# Tuning an antibody against an archaeal ACT domain

A glutamate on a strand, just past a largely hydrophobic helix face, marks this site on an ACT domain-containing protein from a Candidatus Bathyarchaeota archaeon. Every structure here was modeled, so each effect on binding is a prediction rather than a measurement.

Target sequence: MFILLSSSNGKITIPIRELNIDDGCFLVYKHGKKLMLKRIGDLNDVVVYVRVQVNNVPGIKANVMLKLAEYSELKTAKFEEKGEEIIIHLVVKVIDNNFFRKISDDLRETLHVKKCDISILNHSLD

Starting antibody Fv: VH: QVQLVQSGAEVKKPGASVKVSCETSGYITSNYAISWVRQAPGHGLEWMGWISLADGDTNYAQKLQGRVTMTTDTSTSTAYMELRSLRSDDTAVYYCARMFYWLGILLYWGQGTLVTVSS VL: DIQMTQSPSSVSASVGDRVTITCRASQGINIELAWFQHKPGKAPKLLIYAASQLFSGVPSRFSGSGSGTDFTLTISSLQPEDFATYYCQQYDSEELTFGQGTRLEIK

In silico complex, binder last:
């Protein structure tokens, strides 16, 4: 089944129910000239972008991901390897009330973690 | 504490099927899958496959394709492994393990279930 | 499949000894290797992941090293509770495979 959509005022409207896709929040990103959509949770879920700058040492990716998995559900992981450093990009759904208090401190206390930035992804309106 | 509790020992005849259950504690998330591993008497550990509790996605060991089915019941946080067309060399202790889905690391294991196949 | 070969198949040692167990992969697996301890009648326990990373609650006398095809588990000062069978396991491929095991026995 094909659906042809037109843009209006720099936006497109996707009739997700006609495509048998449930309501929720969607992560949207560009891959080359393609737009990619991924349903990552329900409308009321708290979705967080976590950016971790680390030294490139054995096991560091696993250690960061395992720590985040204690308090959140991992939705995407992307790694930028820059020789002696890695930037780890994660989008996670929060599942623990203590996420913001614990995870920032836990990551900053982890050996070889240089910087950790955490930001809530706000829904795009209008 | 993560706990995995498996169903009790079973005795089966060749040609039968067995279904082992594995109940896990804690929240169900897509971070983890349940991996199944068996150990025959006098042998080492053999991986059988895994199933995601969150969406039921599966990956079976090539050797067991066509004989194994893994299922889940998310309401009870339980994974199941069914092995069909049993042979005497399927006699083993069957373990479930909580696997970190993103990497395949087997973090915590169940107590094991002895399945004996005898004619 | 990636074949995992452990050496030795068994070792006899005394409390306080330093014990080294090796594991060889049939092809490069980077650092995607785990070590497990298994005692009869009990669940296996994860000791080491990513070749060298101690799992939570594992005593510091356990250590792992290696990358590529050759890996080592070391127990620096053997304790009575360490007598068990030890397995390496690769998770580089979708087909997870284990070494055949190394039995560590009391001398």
């Amino acid at each position: 089944m094909f659906i042809l959509l037109s843009s209006s005022n720099g936006k497109i409207t996707i009739p997700i129910r006609e495509l048998n896709i449930d309501d929720g929040c969607f992560l949207v990103y560009k891959h080359g000239k393609k737009l990619m959509l991924k349903r990552i949770g329900d409308l009321n879920d708290v979705v967080v972008y976590v950016r971790v700058q680390v030294n490139n040492v054995p096991g560091i990716k696993a250690n960061v991901m395992l720590k985040l998995a204690e308090y959140s559900e991992l939705k995407t992981a992307k790694f930028e390897e820059k020789g002696e450093e890695i930037i780890i990009h994660l989008v996670v759904k929060v599942i623990d009330n203590n996420f913001f208090r614990k995870i920032s401190d836990d990551l900053r206390e982890t050996l070889h973690v240089k910087k950790c930035d955490i930001s809530i992804l706000n829904h795009s309106l209008d | 504490q993560v706990q995995l509790v498996q169903s009790g020992a079973e005795v089966k005849k060749p040609g039968a099927s067995v279904k082992v259950s594995c109940e896990t504690s804690g929240y169900i998330t897509s971070n983890y899958a349940i991996s199944w591993v068996r150990q025959a008497p006098g042998h080492g550990l053999e991986w059988m496959g895994w199933i995601s509790l969150a969406d039921g996605d599966t990956n079976y060991a090539q050797k067991l394709q066509g004989r194994v089915t893994m299922t889940t019941d998310t309401s009870t946080s339980t994974a199941y492994m069914e092995l069909r067309s049993l042979r005497s060399d399927d006699t083993a202790v069957y373990y479930c393990a909580r696997m970190f889905y993103w990497l395949g690391i087997l973090l915590y294991w169940g107590q094991g279930t002895l399945v004996t196949v005898s004619s | 499949d990636i074949q995992m070969t452990q050496s030795p198949s068994s070792v006899s040692a005394s409390v306080g000894d330093r014990v080294t167990i090796t594991c060889r992969a049939s092809q490069g697996i980077n650092i995607e290797l785990a070590w497990f301890q298994h005692k009869p009648g009990k669940a296996p326990k994860l000791l080491i992941y990513a070749a060298s990373q101690l799992f939570s609650g594992v005593p510091s006398r356990f250590s792992g090293s290696g990358s590529g095809t050759d890996f080592t588990l070391t127990i620096s000062s053997l304790q009575p509770e360490d007598f068990a069978t030890y397995y390496c396991q690769q998770y580089d491929s979708e087909e997870l495979t284990f070494g055949q095991g190394t039995r560590l026995e009391i001398k």

HC and LC denote the antibody's heavy and light chains, each numbered sequentially.

## 1. HC T58K

HC T58, in CDR-H2, had no stable contact with the target. Predicted binding was essentially unchanged with lysine, and the substitution was not kept. The longer, charged side chain found no partner either.

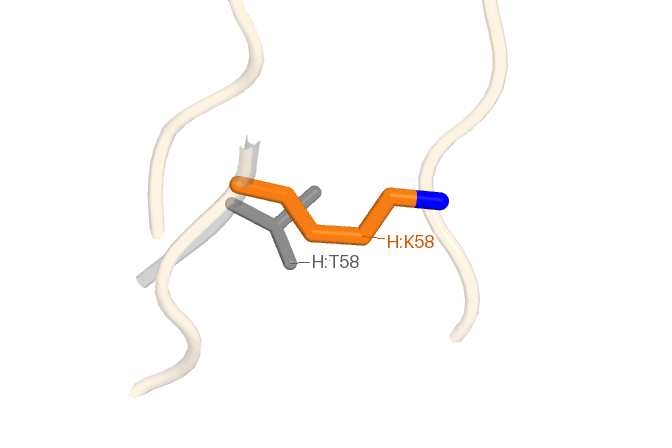
HC T58K, with no target residue near enough to draw; close-ups show old side chains in gray, new ones in orange and target residues in blue. Throughout, dashed lines are the polar contacts of just the one model drawn; some don't hold up in repeat predictions, and the text doesn't count them.

## 2. HC S30R/W102F

HC S30, in CDR-H1, hydrogen-bonded to target E73 through both backbone and side chain. HC W102, in CDR-H3, lay against target M65 and L74 through A77.

The variant scored far below the starting design, and the model could not place it reliably. Arginine may have been too long for serine's niche, or phenylalanine too small to replace the indole; the two effects could not be separated.

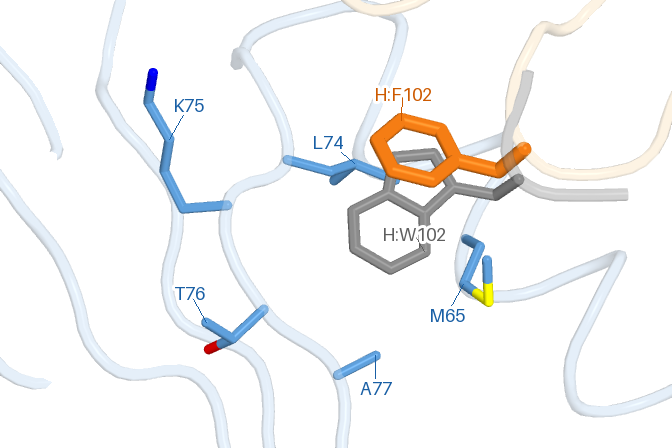
HC W102F beside target M65, L74, K75, T76 and A77.

## 3. HC T29M/L107G

HC T29 rested against target E73, and HC L107, in CDR-H3, against target L66. Together the substitutions were predicted to destabilize the complex severely, leaving no dependable binding geometry. Glycine removed a hydrophobic side chain, while methionine replaced a compact polar one. Either could have been responsible.

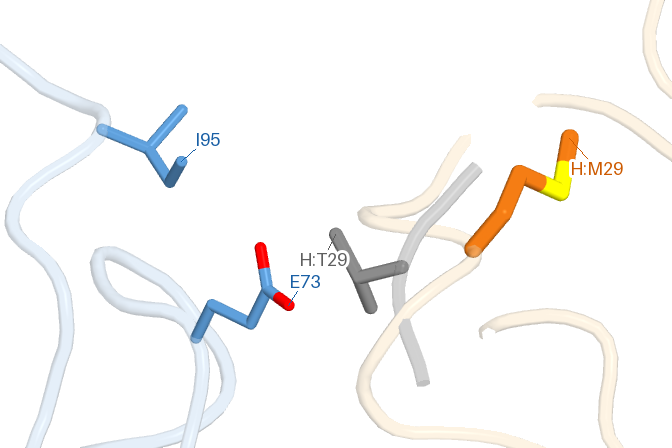
HC T29M near target E73 and I95.

## 4. HC Y32L with LC Y49F

HC Y32, in CDR-H1, only grazed target A69. The framework residue LC Y49 contacted target A62, N63 and L66 and hydrogen-bonded to N63.

By the model, this variant was much less likely to bind, and its placement was uncertain. Losing the LC hydroxyl may have mattered, as may losing the HC aromatic ring.

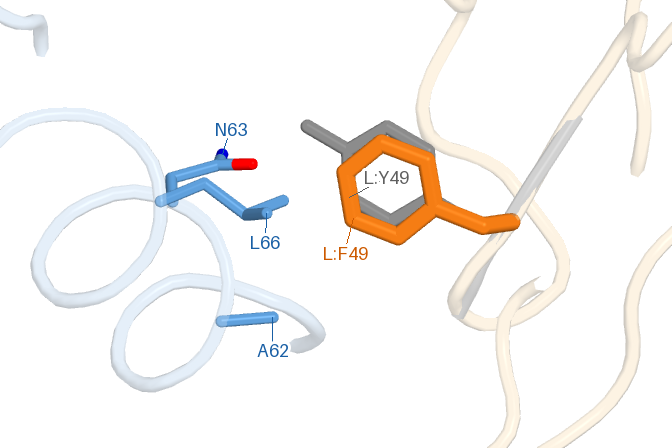
LC Y49F, overlaid on the earlier design's pose, with target A62, N63 and L66.

## 5. HC L103T

HC L103, in CDR-H3, touched only target A62. Threonine scored about level with the starting design and was not adopted. It scarcely reached A62, and LC Y49 and Q53 lost their hydrogen bonds to target N63, suggesting that these contacts contributed little in this setting.

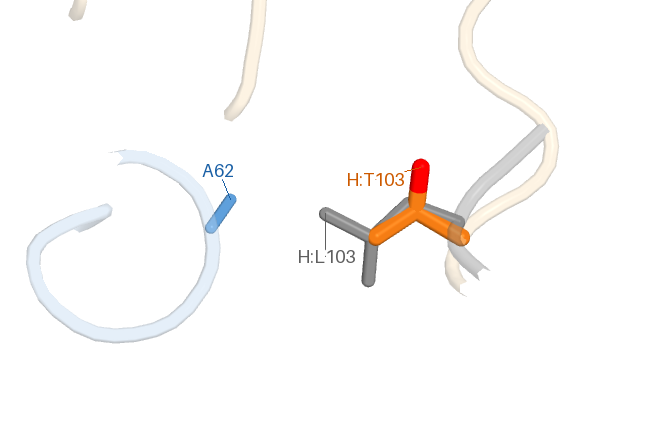
HC L103T next to target A62.

## 6. HC S30T/L106I

HC S30 was hydrogen-bonded to target E73, while HC L106, in CDR-H3, had no lasting target contact. Predicted binding improved, and this variant became the best design so far.

Threonine retained a hydroxyl and all of serine's interactions with E73; isoleucine stayed off the target. These β-branched residues may have steadied their loops, but the contacts did not explain the gain or assign it to either one.

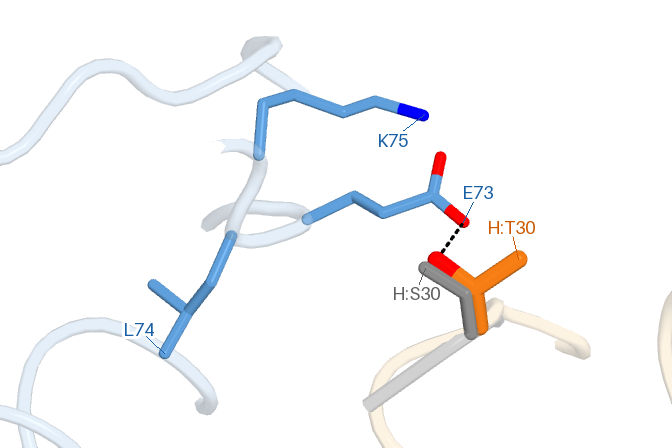
HC S30T with target E73, L74 and K75.

## 7. HC L103F

Phenylalanine replaced HC L103, whose sole partner was target A62. The substitution was predicted to stabilize the complex and was carried forward.

The ring reached target K61 and M65 as well as A62. Since shrinking this residue to threonine had made little difference, leucine probably left helix surface unused, which the larger ring could cover.

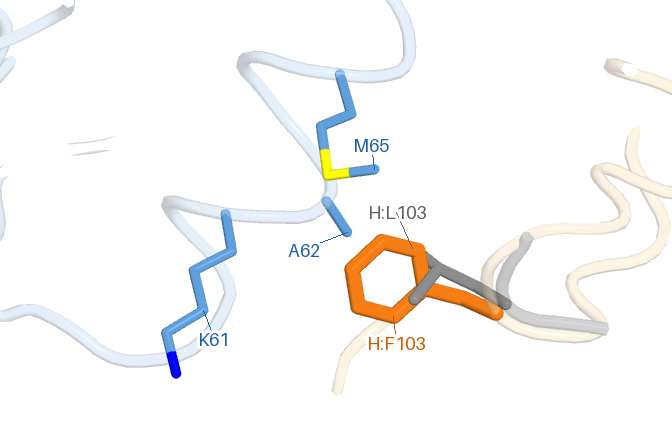
HC L103F against target K61, A62 and M65.

## 8. HC T29V

HC T29, which leaned on target E73, became valine, similar in shape but lacking a hydroxyl. This was expected to hurt binding and was dropped.

Valine made no consistent target contact. HC T30 lost its backbone hydrogen bond to E73, and LC Y49 lost touch with target N63, although HC I28 gained contacts with target Y71 and I95. The hydroxyl may have helped hold CDR-H1 in register.

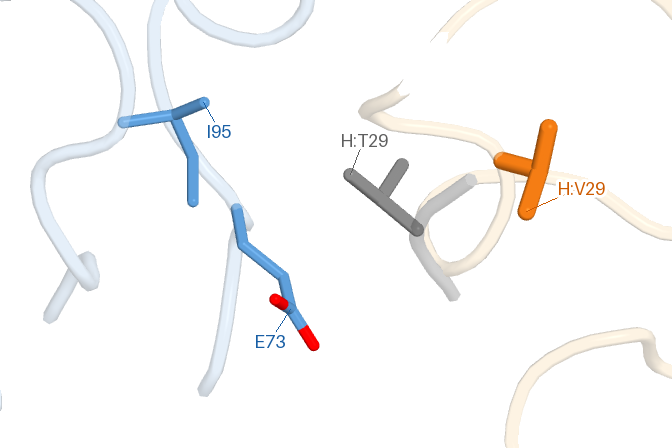
HC T29V near target E73 and I95.

## 9. HC Y32I

HC Y32 brushed target A69 and E70. With isoleucine there, the variant scored far below the best design so far.

Isoleucine did not engage the target, and HC N31 lost its hydrogen bond to the target A69 backbone. Contacts from LC Y49 to target N63 and LC Q53 to target G59 also disappeared. Tyrosine probably supported the surrounding interface, which would also fit the result for the variant containing HC Y32L.

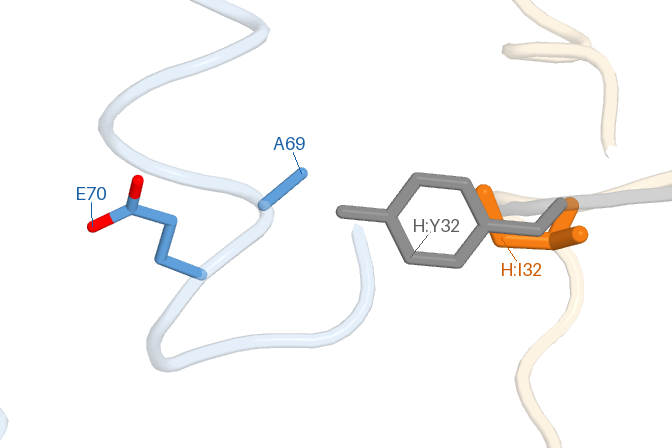
HC Y32I beside target A69 and E70.

## 10. HC Y101R

HC Y101 sat between two contacting CDR-H3 residues without engaging the target itself. Arginine was expected to help binding and joined the best design so far.

It made no stable target contact either, but HC Y27 gained a hydrogen bond to the target I95 backbone. Any benefit was presumably indirect.

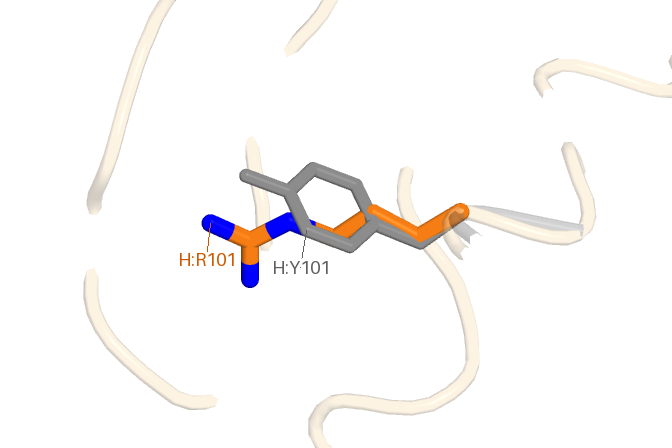
HC Y101R, with no target residue close enough to show.

## 11. HC Y27E/N31D

In CDR-H1, HC Y27 touched target I95 and hydrogen-bonded to its backbone. HC N31 hydrogen-bonded to the backbones of target A69, S72 and L74. Predicted binding fell sharply, and the pair was discarded.

Glutamate still touched I95 but lost the hydrogen bond, and aspartate kept only the bond to L74. Unlike asparagine, aspartate has no side-chain donor for backbone carbonyls, and added negative charge near target E73 may have been unfavorable. Neither substitution was tested alone.

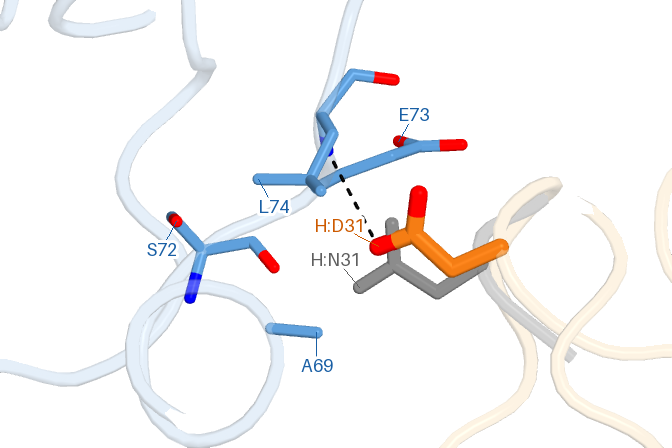
HC N31D among target A69, S72, E73 and L74.

## 12. HC G104K with LC Y91N

Neither HC G104, in CDR-H3, nor LC Y91, in CDR-L3, held a contact with the target. The variant scored above the best design so far and replaced it. Both new residues also stayed clear of the target, so the contacts offered no explanation.

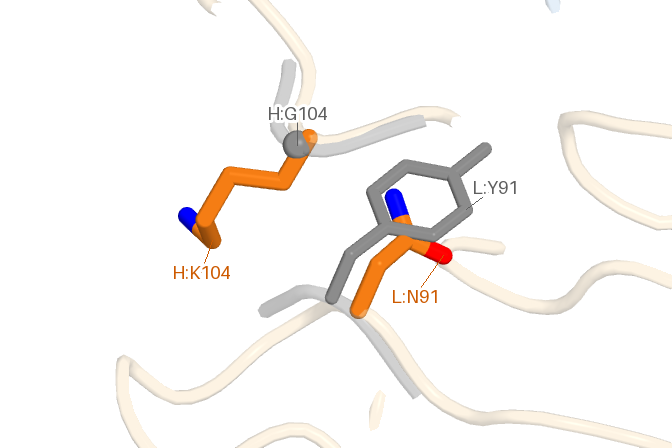
HC G104K and LC Y91N, with no target residue within drawing range.

## 13. HC W102S/F103R

HC W102 and F103 together covered target K61, A62, M65 and L74 through A77. Replacing both was predicted to destabilize the complex greatly, and no trustworthy arrangement emerged. The loss of two rings probably stripped away hydrophobic packing, and arginine may also have been repelled by target K61.

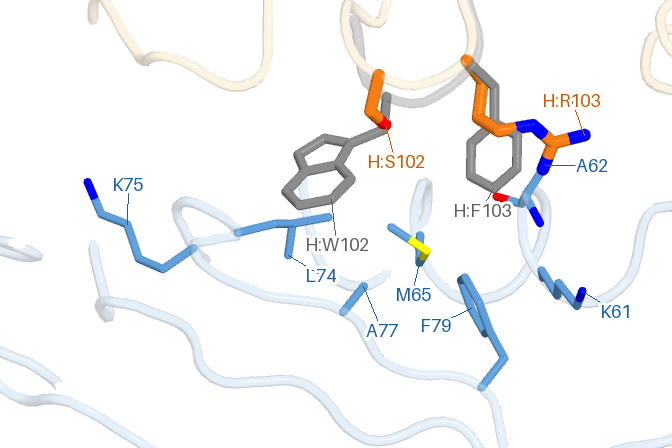
HC W102S/F103R, overlaid on the earlier design's pose, with target K61, A62, M65, L74, K75, A77 and F79.

## 14. HC Y27P

HC Y27 now contacted target I95 and D96, with a hydrogen bond to D96. Proline left predicted binding about the same, so tyrosine stayed. Only the I95 contact remained, suggesting that the bond to D96 was dispensable.

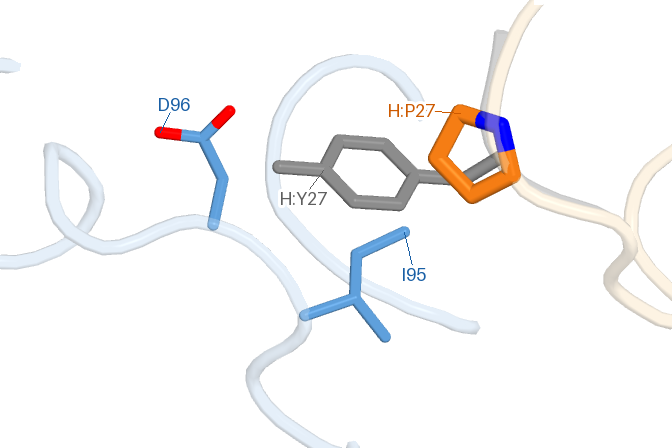
HC Y27P near target I95 and D96.

## What this target wants

Variant 12 was the overall best, combining HC S30T/Y101R/L103F/G104K/L106I with LC Y91N. It scored far above the starting design, with a confidently modeled interface.

Final sequence: VH: QVQLVQSGAEVKKPGASVKVSCETSGYITTNYAISWVRQAPGHGLEWMGWISLADGDTNYAQKLQGRVTMTTDTSTSTAYMELRSLRSDDTAVYYCARMFRWFKIILYWGQGTLVTVSS VL: DIQMTQSPSSVSASVGDRVTITCRASQGINIELAWFQHKPGKAPKLLIYAASQLFSGVPSRFSGSGSGTDFTLTISSLQPEDFATYYCQQNDSEELTFGQGTRLEIK

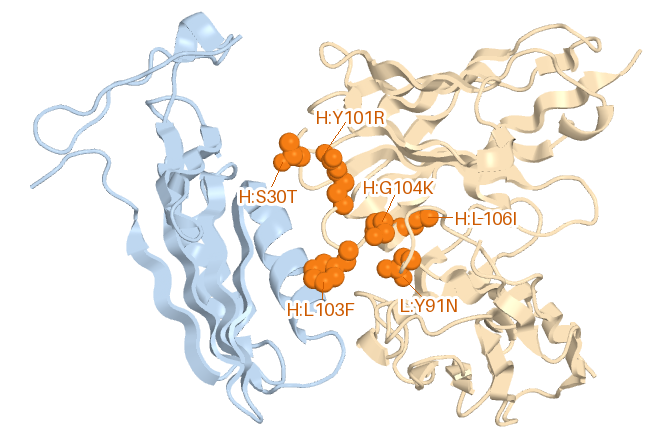
The final complex, with the target pale blue, the antibody pale orange and side chains that differ from the start as orange spheres.

The predictions favored large hydrophobic side chains over the target's helix and adjoining strand. HC F100, W102, F103 and L107 covered the patch around target A62, M65, L66 and L74, with the clearest single gain at HC F103. LC I31, Y49 and Q53 extended the interface toward target P58 and N63.

Around target E73, the model preferred small, neutral hydrogen-bonding residues: threonine at HC 29 and 30 and asparagine at HC 31. It also favored tyrosine at HC 32, which hydrogen-bonded to the target A69 backbone in the final design. HC 27 and 58 tolerated some change, and substitutions without direct contacts sometimes helped.

The predictions argued against valine at HC 29 and isoleucine at HC 32. Less certainly, because these changes came in pairs, they also argued against adding acidic residues to CDR-H1 or trading away the contacting hydrophobic side chains of CDR-H3.